Fitting a minibinder to gamma-glutamylcyclotransferase

How can a small helical protein satisfy a surface that is oily in some places and charged in others? This site on gamma-glutamylcyclotransferase from Bacteroidota mixes aromatic and aliphatic side chains with serines, an asparagine and several acids. Burying nonpolar groups is generally favorable, but polar groups that lose their water need new partners.

The target sequence is: MRDLASIPALIIYGSLAPGESNHSVMDPIKGEWKKATIKGKLQEGGWGSSLGYNGFIPVSSEDAETINCYVLFSEDLPANWDYLDEFEGDGYRRIQTEYELENDQKGIGFIYALNE

The starting binder, 93 residues long, is: SEEAAARRAELRKELNRLVDKYIQEGRWDDLAELVSGEEFAYLHKQPDSGLFRIKVKDALAAVERALRKAEPGSEEYKAAERAIRALRRLLAQ

Predicted complex (target, then binder):
């Protein structure tokens, strides 16, 4: 069984997700997509809100909501952080947070959160 | 050259920041002027500007959302229409 904790992971909750308007941005980045959840809030801010995609902010567990998302597991991510950072722009910052997969497996992945 | 590509990347970053700002502030005529400029036309056609072209499509969608919220016939509505036309013209190239 492959250890998912050893594979770079990106949490995707907005326009880059499968079936969403900007999913093709992810075409150069090969990997495995899994449905997941994260804890936090989606808030107006960043350019994505103008398209109807609110942005993630980390909050205390008391205030956190469960957000449906995907996790992309990809060995290509380290070579493509500059590409993804350019797409997201200065309104977002790349941080880490815990995700939970549908099989209840937990891990830590990168996420583009609002840059407040 | 690498220097030219780096300058294009910095220009894309700055122009994207202005687009985001004008959309968030509802500055539709400023947006229309920006996307009609020579820098946008130049960058939009470059092989290394695929993400930039996607950001232009997103900008159009954002202004279209704003237009639907604006009162028909208002100055805001008319300005949003001008920005939409400028963006569509750019995307048609």
């Amino acid at each position: 069984m492959r250890d998912l904790a050893s594979i770079p992971a990106l949490i995707i909750y907005g326009s880059l997700a499968p079936g969403e308007s900007n999913h093709s941005v992810m075409d150069p980045i090969k990997g495995e997509w899994k449905k997941a959840t994260i804890k936090g809030k989606l808030q107006e801010g960043g350019w994505g809100s103008s398209l109807g995609y609110n942005g993630f902010i980390p909050v205390s567990s008391e205030d956190a909501e469960t957000i449906n998302c995907y996790v992309l597991f990809s060995e290509d991510l380290p070579a493509n952080w500059d590409y993804l950072d350019e797409f997201e722009g200065d309104g977002y910052r790349r941080i880490q947070t815990e995700y939970e997969l549908e099989n209840d497996q937990k891990g830590i992945g990168f996420i583009y959160a609002l840059n407040e | 050259s690498e220097e030219a590509a780096a300058r294009r990347a910095e220009l894309r970053k700055e122009l994207n920041r202005l687009v985001d700002k004008y959309i968030q502030e509802g500055r539709w005529d400023d947006l229309a002027e920006l996307v009609s400029g020579e820098e946008f036309a130049y960058l939009h056609k470059q092989p290394d500007s695929g993400l930039f072209r996607i950001k232009v499509k997103d900008a159009l969608a954002a202004v279209e959302r704003a237009l639907r919220k604006a009162e028909p016939g208002s100055e805001e509505y008319k300005a949003a229409e001008r920005a939409i036309r400028a963006l569509r013209r750019l995307l048609a190239q």

Every structure and change in binding here is a computational prediction, not an experimental observation. Each trial mutates the incumbent, the best binder so far. Numbered residues are the binder's unless assigned to the target.

Problem 1. Is binding impaired by histidine in place of Arg12 and lysine in place of Asp20? On helix 1, Arg12 forms a salt bridge with target Glu86, and Asp20 rests against target Trp47.

Solution. Yes, predicted binding is severely impaired. No reliable bound arrangement emerges. Histidine, shorter and mostly uncharged, may lose the salt bridge, but either mutation could be responsible.

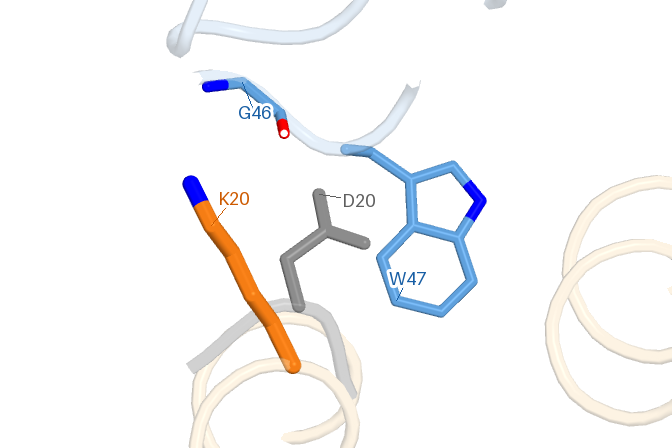
Lysine in place of Asp20 near target Gly46 and Trp47, with the old side chain gray, the new one orange and target residues blue. Throughout, dashed lines are the polar contacts of just the one model drawn; the description keeps to bonds found in a majority of the models.

Problem 2. Do valine in place of Ala61 and glutamate in place of Ala62 strengthen the binder's hold? On helix 4, Ala61 grazes target Leu51 and Ala62 sits against target Ser50.

Solution. No, computed binding gets much weaker, and the binder cannot be placed with confidence. Crowding by valine or an acid approaching an acidic site might explain it.

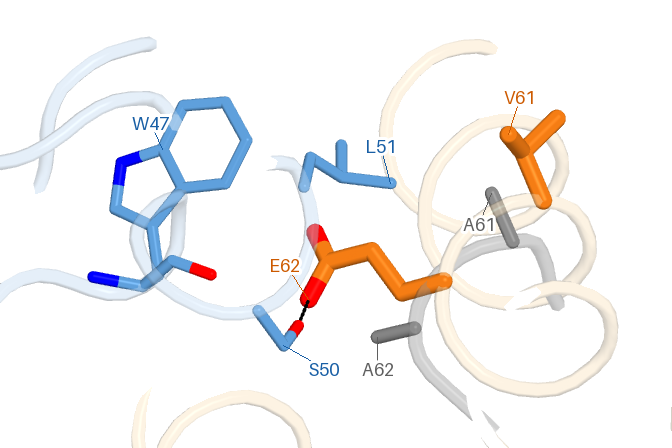
Valine in place of Ala61 and glutamate in place of Ala62, with target Trp47, Ser50 and Leu51.

Problem 3. In what direction, if any, would serine in place of Asp58 and glutamine in place of Arg65 move binding? Both original helix 4 residues contact target Leu51, and Asp58 hydrogen-bonds to target Asn22.

Solution. Sharply downward, in the prediction. There is no trustworthy complex to inspect, though the shorter side chains may fail to reach their partners.

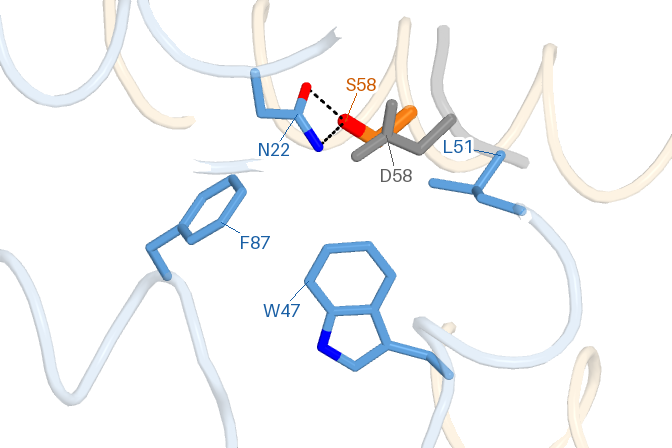
Serine in place of Asp58, with target Asn22, Trp47, Leu51 and Phe87.

Problem 4. Are threonine in place of Gln24 and asparagine in place of Asp58 likely to harm binding? Gln24, on helix 1, brushes target Gly46 and Trp47, while Asp58 meets target Asn22 and Leu51.

Solution. No, they are predicted to be highly beneficial, and this variant becomes the incumbent. Asn58 keeps aspartate's contacts, Thr24 touches the target only lightly, and Ile23 now leans on target Trp47. A neutral amide may be cheaper to bury than a carboxylate, although the trial does not separate the mutations.

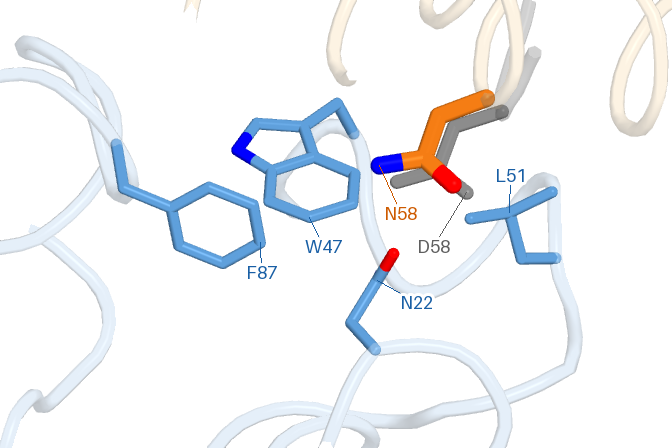
Asparagine in place of Asp58, with target Asn22, Trp47, Leu51 and Phe87.

Problem 5. Say whether phenylalanine in place of Thr24, lysine in place of binder Leu51 and threonine in place of Arg65 hurt or help binding. Thr24 skims the target, and the leucine nestles against target Val25, Tyr83, Glu86 and Phe87. Arg65 contacts target Leu51 and hydrogen-bonds to the backbone of target Ser49.

Solution. They hurt predicted binding badly, leaving the binder's placement uncertain. Putting lysine's charge into a largely nonpolar patch is one plausible cause.

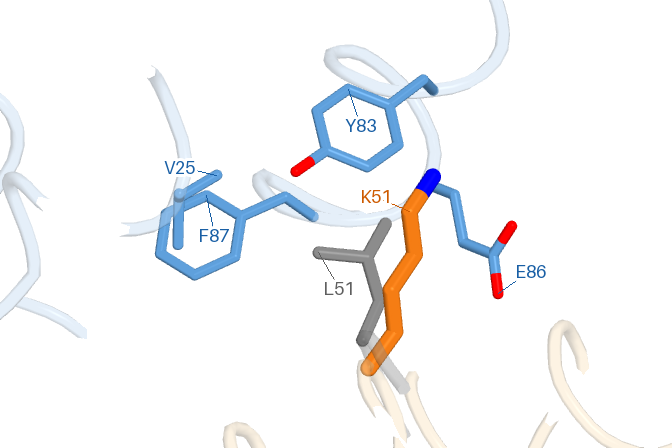
Lysine in place of binder Leu51, laid onto the incumbent's pose, with target Val25, Tyr83, Glu86 and Phe87.

Problem 6. Is binding impaired by leucine in place of Thr24, which lightly touches target Gly46, Trp47 and Ser50?

Solution. Yes, modelled binding is impaired. Leu24 packs against target Gly46 and Trp47, and that tryptophan gains contact with Asn58 while losing Ile23. This exchange does not clearly explain the decline.

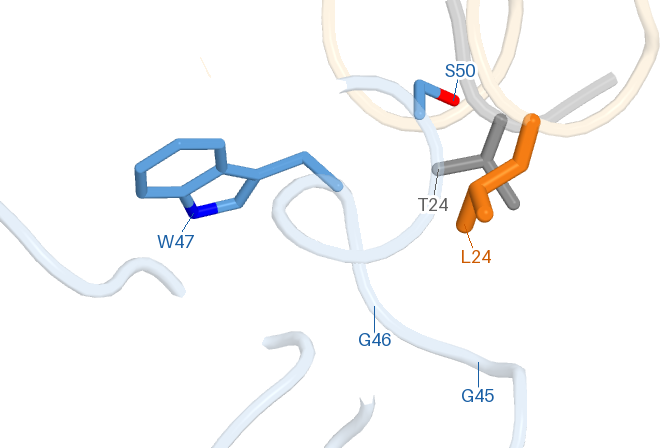
Leucine in place of Thr24, with target Gly45, Gly46, Trp47 and Ser50.

Problem 7. Do alanine in place of Arg12 and asparagine in place of Ile23 strengthen the binder's hold? Arg12 pairs with target Glu86. Ile23 lies against target Trp47, and its backbone hydrogen-bonds to target Ser50.

Solution. No, predicted binding gets far weaker. Ala12 has no lasting contact, while Asn23 adds a hydrogen bond to target Ser50 and Thr24 engages target Gly46 and Trp47. These gains apparently cannot repay the lost salt bridge and nonpolar packing.

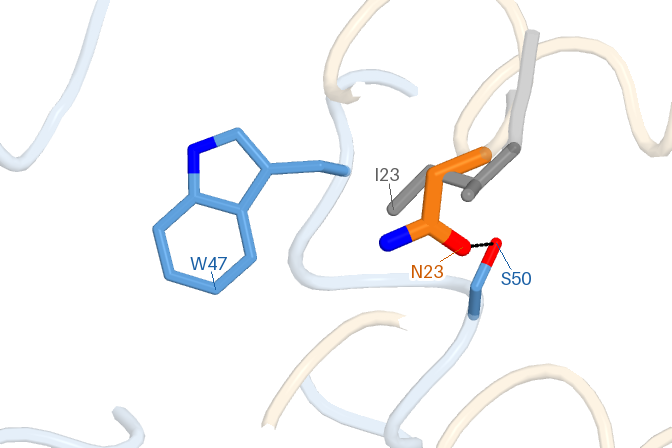
Asparagine in place of Ile23, with target Trp47 and Ser50.

Problem 8. In what direction, if any, would arginine in place of Lys13 and tryptophan in place of Ala62 move binding? Lys13 just reaches target Asp90, and Ala62 rests on target Ser50.

Solution. Steeply downward, by the calculation, with no dependable bound structure. The rigid indole may fit poorly, though the arginine could also contribute.

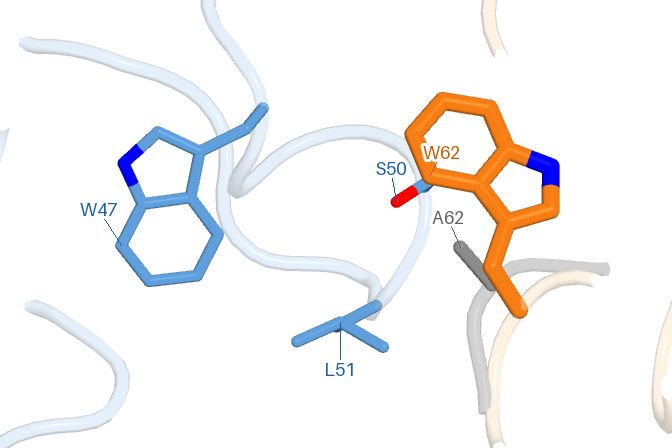
Tryptophan in place of Ala62, with target Trp47, Ser50 and Leu51.

Problem 9. Are valine in place of Ile23 and alanine in place of Arg89 likely to be harmful? Ile23 contacts target Trp47 and Ser50, whereas Arg89, on helix 5, has no consistent target partner.

Solution. No, they are expected to be about neutral, and the incumbent stays. Val23 keeps both contacts and Ala89 remains unengaged, while Thr24 and Ala62 gain contacts without evident benefit. Valine, also branched and nonpolar, probably does isoleucine's job.

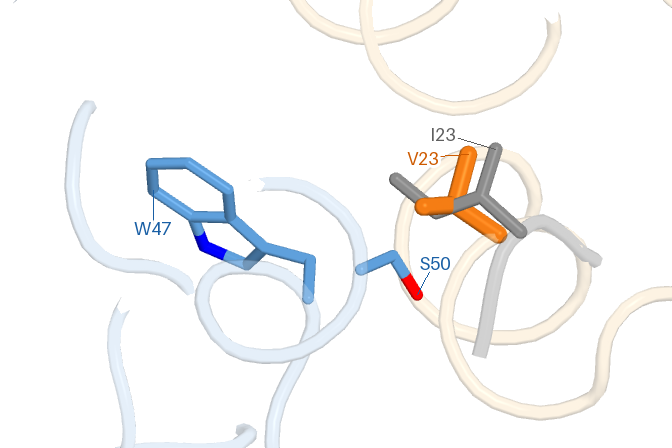
Valine in place of Ile23, with target Trp47 and Ser50.

Problem 10. Say whether arginine in place of Lys55 hurts or helps binding. This helix 4 lysine lies against target Phe87 and hydrogen-bonds to its backbone.

Solution. It helps predicted binding, and Arg55 joins the incumbent. It hydrogen-bonds to the backbones of target Glu86 and Phe87, while Thr24 settles against target Gly46 and Asn58 against target Trp47. Arginine's broad guanidinium group may span neighboring carbonyls better than lysine's amine.

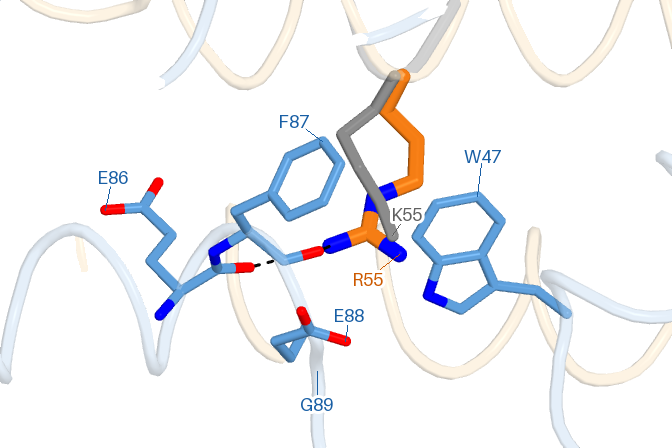
Arginine in place of Lys55, with target Trp47, Glu86, Phe87, Glu88 and Gly89.

Problem 11. Is binding impaired by lysine in place of Arg12 and tyrosine in place of Arg65? Arg12 pairs with target Glu86. Arg65 lies on target Leu51 and hydrogen-bonds to the backbones of target Ser49 and Ser50.

Solution. Yes, computed binding is greatly impaired. Lys12 only grazes target Glu86, and Tyr65 scarcely meets target Ser50. Arginine's reach and hydrogen-bond donors probably matter at one or both positions.

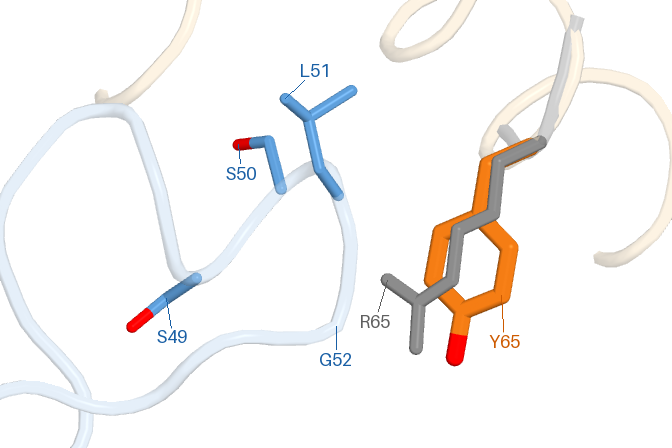
Tyrosine in place of Arg65, with target Ser49, Ser50, Leu51 and Gly52.

Problem 12. Does methionine in place of binder Leu51, which presses against target Tyr83, Glu86 and Phe87, strengthen the binder's hold?

Solution. No, predicted binding gets weaker. Met51 touches the same residues, so the contacts offer no explanation. Its more flexible chain may cost more to hold still.

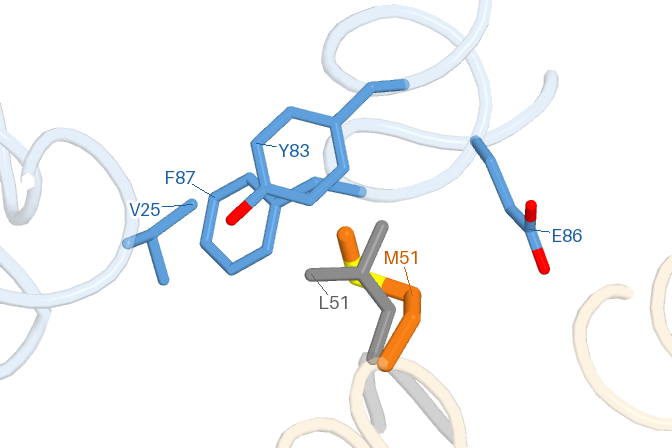
Methionine in place of binder Leu51, with target Val25, Tyr83, Glu86 and Phe87.

Problem 13. In what direction, if any, would arginine in place of Thr24 move binding? The threonine now rests against target Gly46 and Trp47.

Solution. Downward, in the model. Arg24 finds no stable partner. Target Glu86 loses its packing with binder Leu51 and its hydrogen bond with Arg55, which now leans on target Trp47 and Phe87. Whether this rearrangement or the added charge causes the decline is unclear.

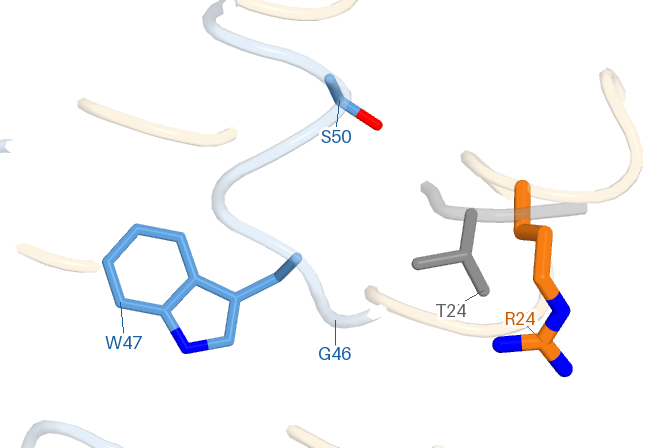
Arginine in place of Thr24, with target Gly46, Trp47 and Ser50.

Problem 14. Are aspartate in place of Arg12, asparagine in place of Lys13 and lysine in place of Arg17 likely to be harmful? Arg12 bridges to target Glu86, while Lys13 and Arg17 brush target Asp90.

Solution. Yes, they are predicted to be very harmful, and no convincing complex emerges. Together they make this stretch of helix 1 less positive, which probably suits the target's acids poorly.

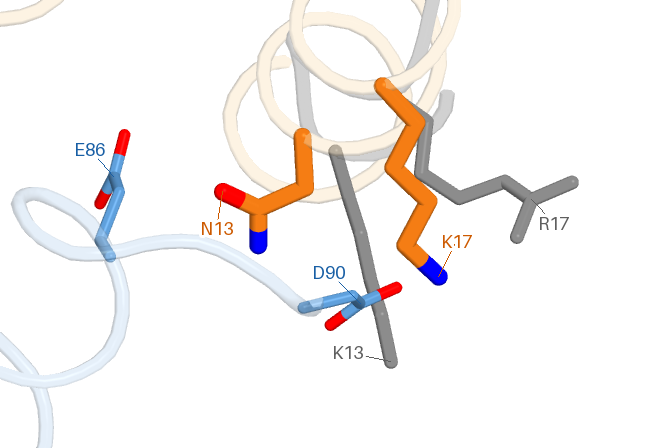
Asparagine in place of Lys13 and lysine in place of Arg17, laid onto the incumbent's pose, with target Glu86 and Asp90.

Problem 15. Say whether arginine in place of Ile23 hurts or helps binding. In this incumbent, the isoleucine's backbone hydrogen-bonds to target Ser50.

Solution. It hurts modelled binding greatly. Arg23 lies along target Trp47 and hydrogen-bonds to target Ser50, while Thr24 loses its packing on target Gly46. Alongside the asparagine and valine variants, this suggests that position 23 prefers a compact nonpolar side chain.

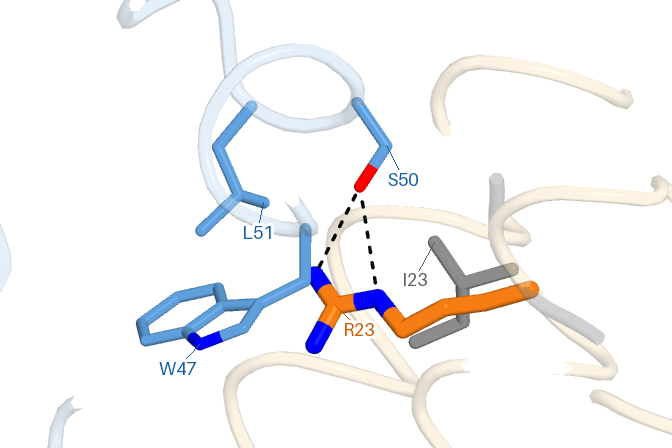
Arginine in place of Ile23, with target Trp47, Ser50 and Leu51.

Problem 16. Is binding impaired by tryptophan in place of Ile54 and phenylalanine in place of Arg55? Ile54 contacts target Val25, and Arg55 hydrogen-bonds to the backbones of target Glu86 and Phe87.

Solution. Yes, predicted binding is heavily impaired, with no credible placement. Phenylalanine's ring cannot donate those hydrogen bonds, and tryptophan may be too bulky. Either could account for the loss.

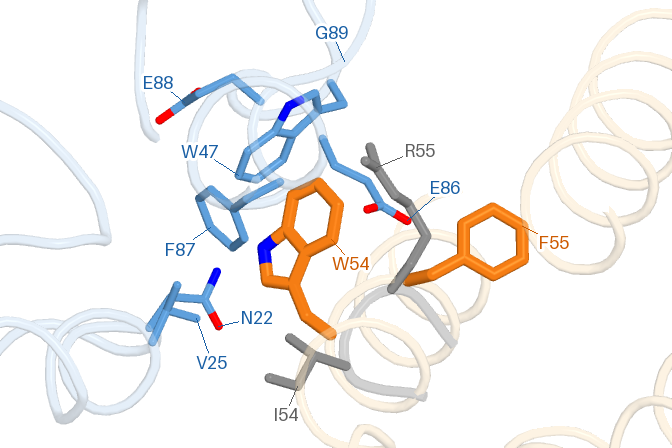
Tryptophan in place of Ile54 and phenylalanine in place of Arg55, with target Asn22, Val25, Trp47, Glu86, Phe87, Glu88 and Gly89.

Problem 17. Do lysine in place of Ala9, glutamine in place of Thr24 and alanine in place of Val56 strengthen the binder's hold? Thr24 contacts target Gly46 and Trp47. Neither Ala9 on helix 1 nor Val56 on helix 4 consistently touches the target.

Solution. Yes, they strengthen predicted binding, and all three enter the incumbent. Lys9 grazes target Asp82 and Glu86, while Gln24 and Ala56 make no lasting contact. Lys13 gains a salt bridge with target Asp90, and Arg55 trades its bond to target Glu86 for packing against target Trp47 and Phe87. Extra positive charge near the acids may help, but no mutation can be credited alone.

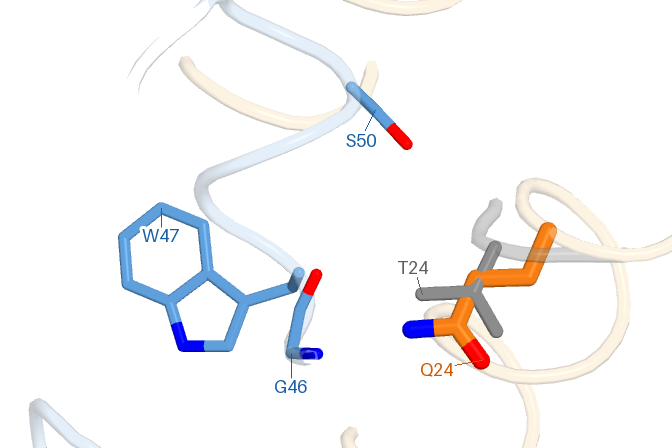
Glutamine in place of Thr24, with target Gly46, Trp47 and Ser50.

Problem 18. In what direction, if any, would arginine in place of Ala62 move binding? The alanine sits against target Ser50.

Solution. In neither direction: computed binding stays roughly put, and the incumbent is kept. Arg62 stretches across target Trp47, Ser50 and Leu51, hydrogen-bonding to the serine and the tryptophan's backbone, and binder Leu51 regains target Val25. The cost of dehydrating and ordering arginine may cancel these gains.

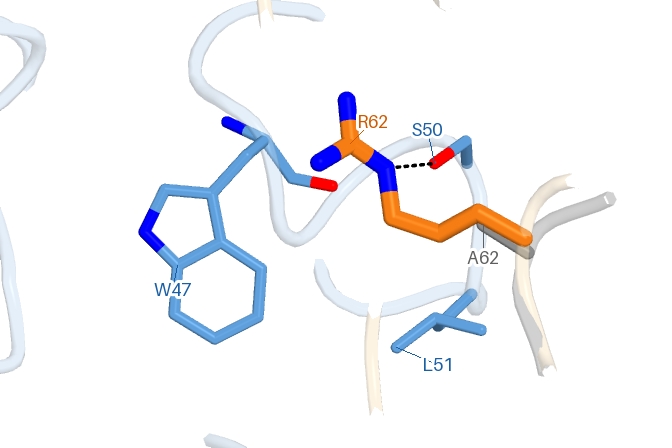
Arginine in place of Ala62, with target Trp47, Ser50 and Leu51.

The best design overall comes from trial 17 and is predicted to bind far better than the start, with a confidently modelled interface. It differs by Lys9, Arg55, Ala56 and Asn58, since position 24 returns to glutamine.

Its sequence is: SEEAAARRKELRKELNRLVDKYIQEGRWDDLAELVSGEEFAYLHKQPDSGLFRIRAKNALAAVERALRKAEPGSEEYKAAERAIRALRRLLAQ

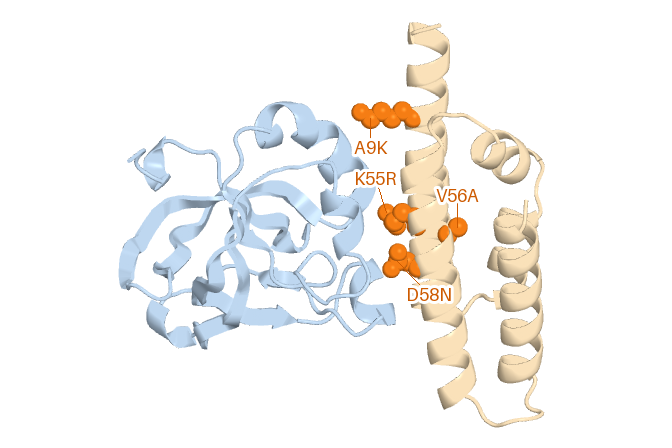
The whole final complex, with the target pale blue, the binder pale orange and side chains that differ from the start as orange spheres.

What does this target want from a binder? On helix 4, the predictions favor branched nonpolar side chains: leucine at 51 against target Tyr83 and Phe87, and isoleucine at 54 against target Val25. Beside these, the best design offers neutral Asn58 to target Asn22, and Arg55 and Arg65 to the target's backbone. Alanine suffices at 62, although arginine is tolerated. On helix 1, the predictions favor Arg12 and Lys13 facing target Glu86 and Asp90, and isoleucine or valine at 23, with Asp20 retained against target Trp47.

Single mutations argue against methionine at 51, arginine at 23, and leucine or arginine at 24. Combined mutations, where blame is less certain, warn against removing positive charge from helix 1, replacing Arg65, putting a charge at 51, or placing large aromatic rings at 54, 55 or 62. Throughout, additional contacts alone do not guarantee better predicted binding.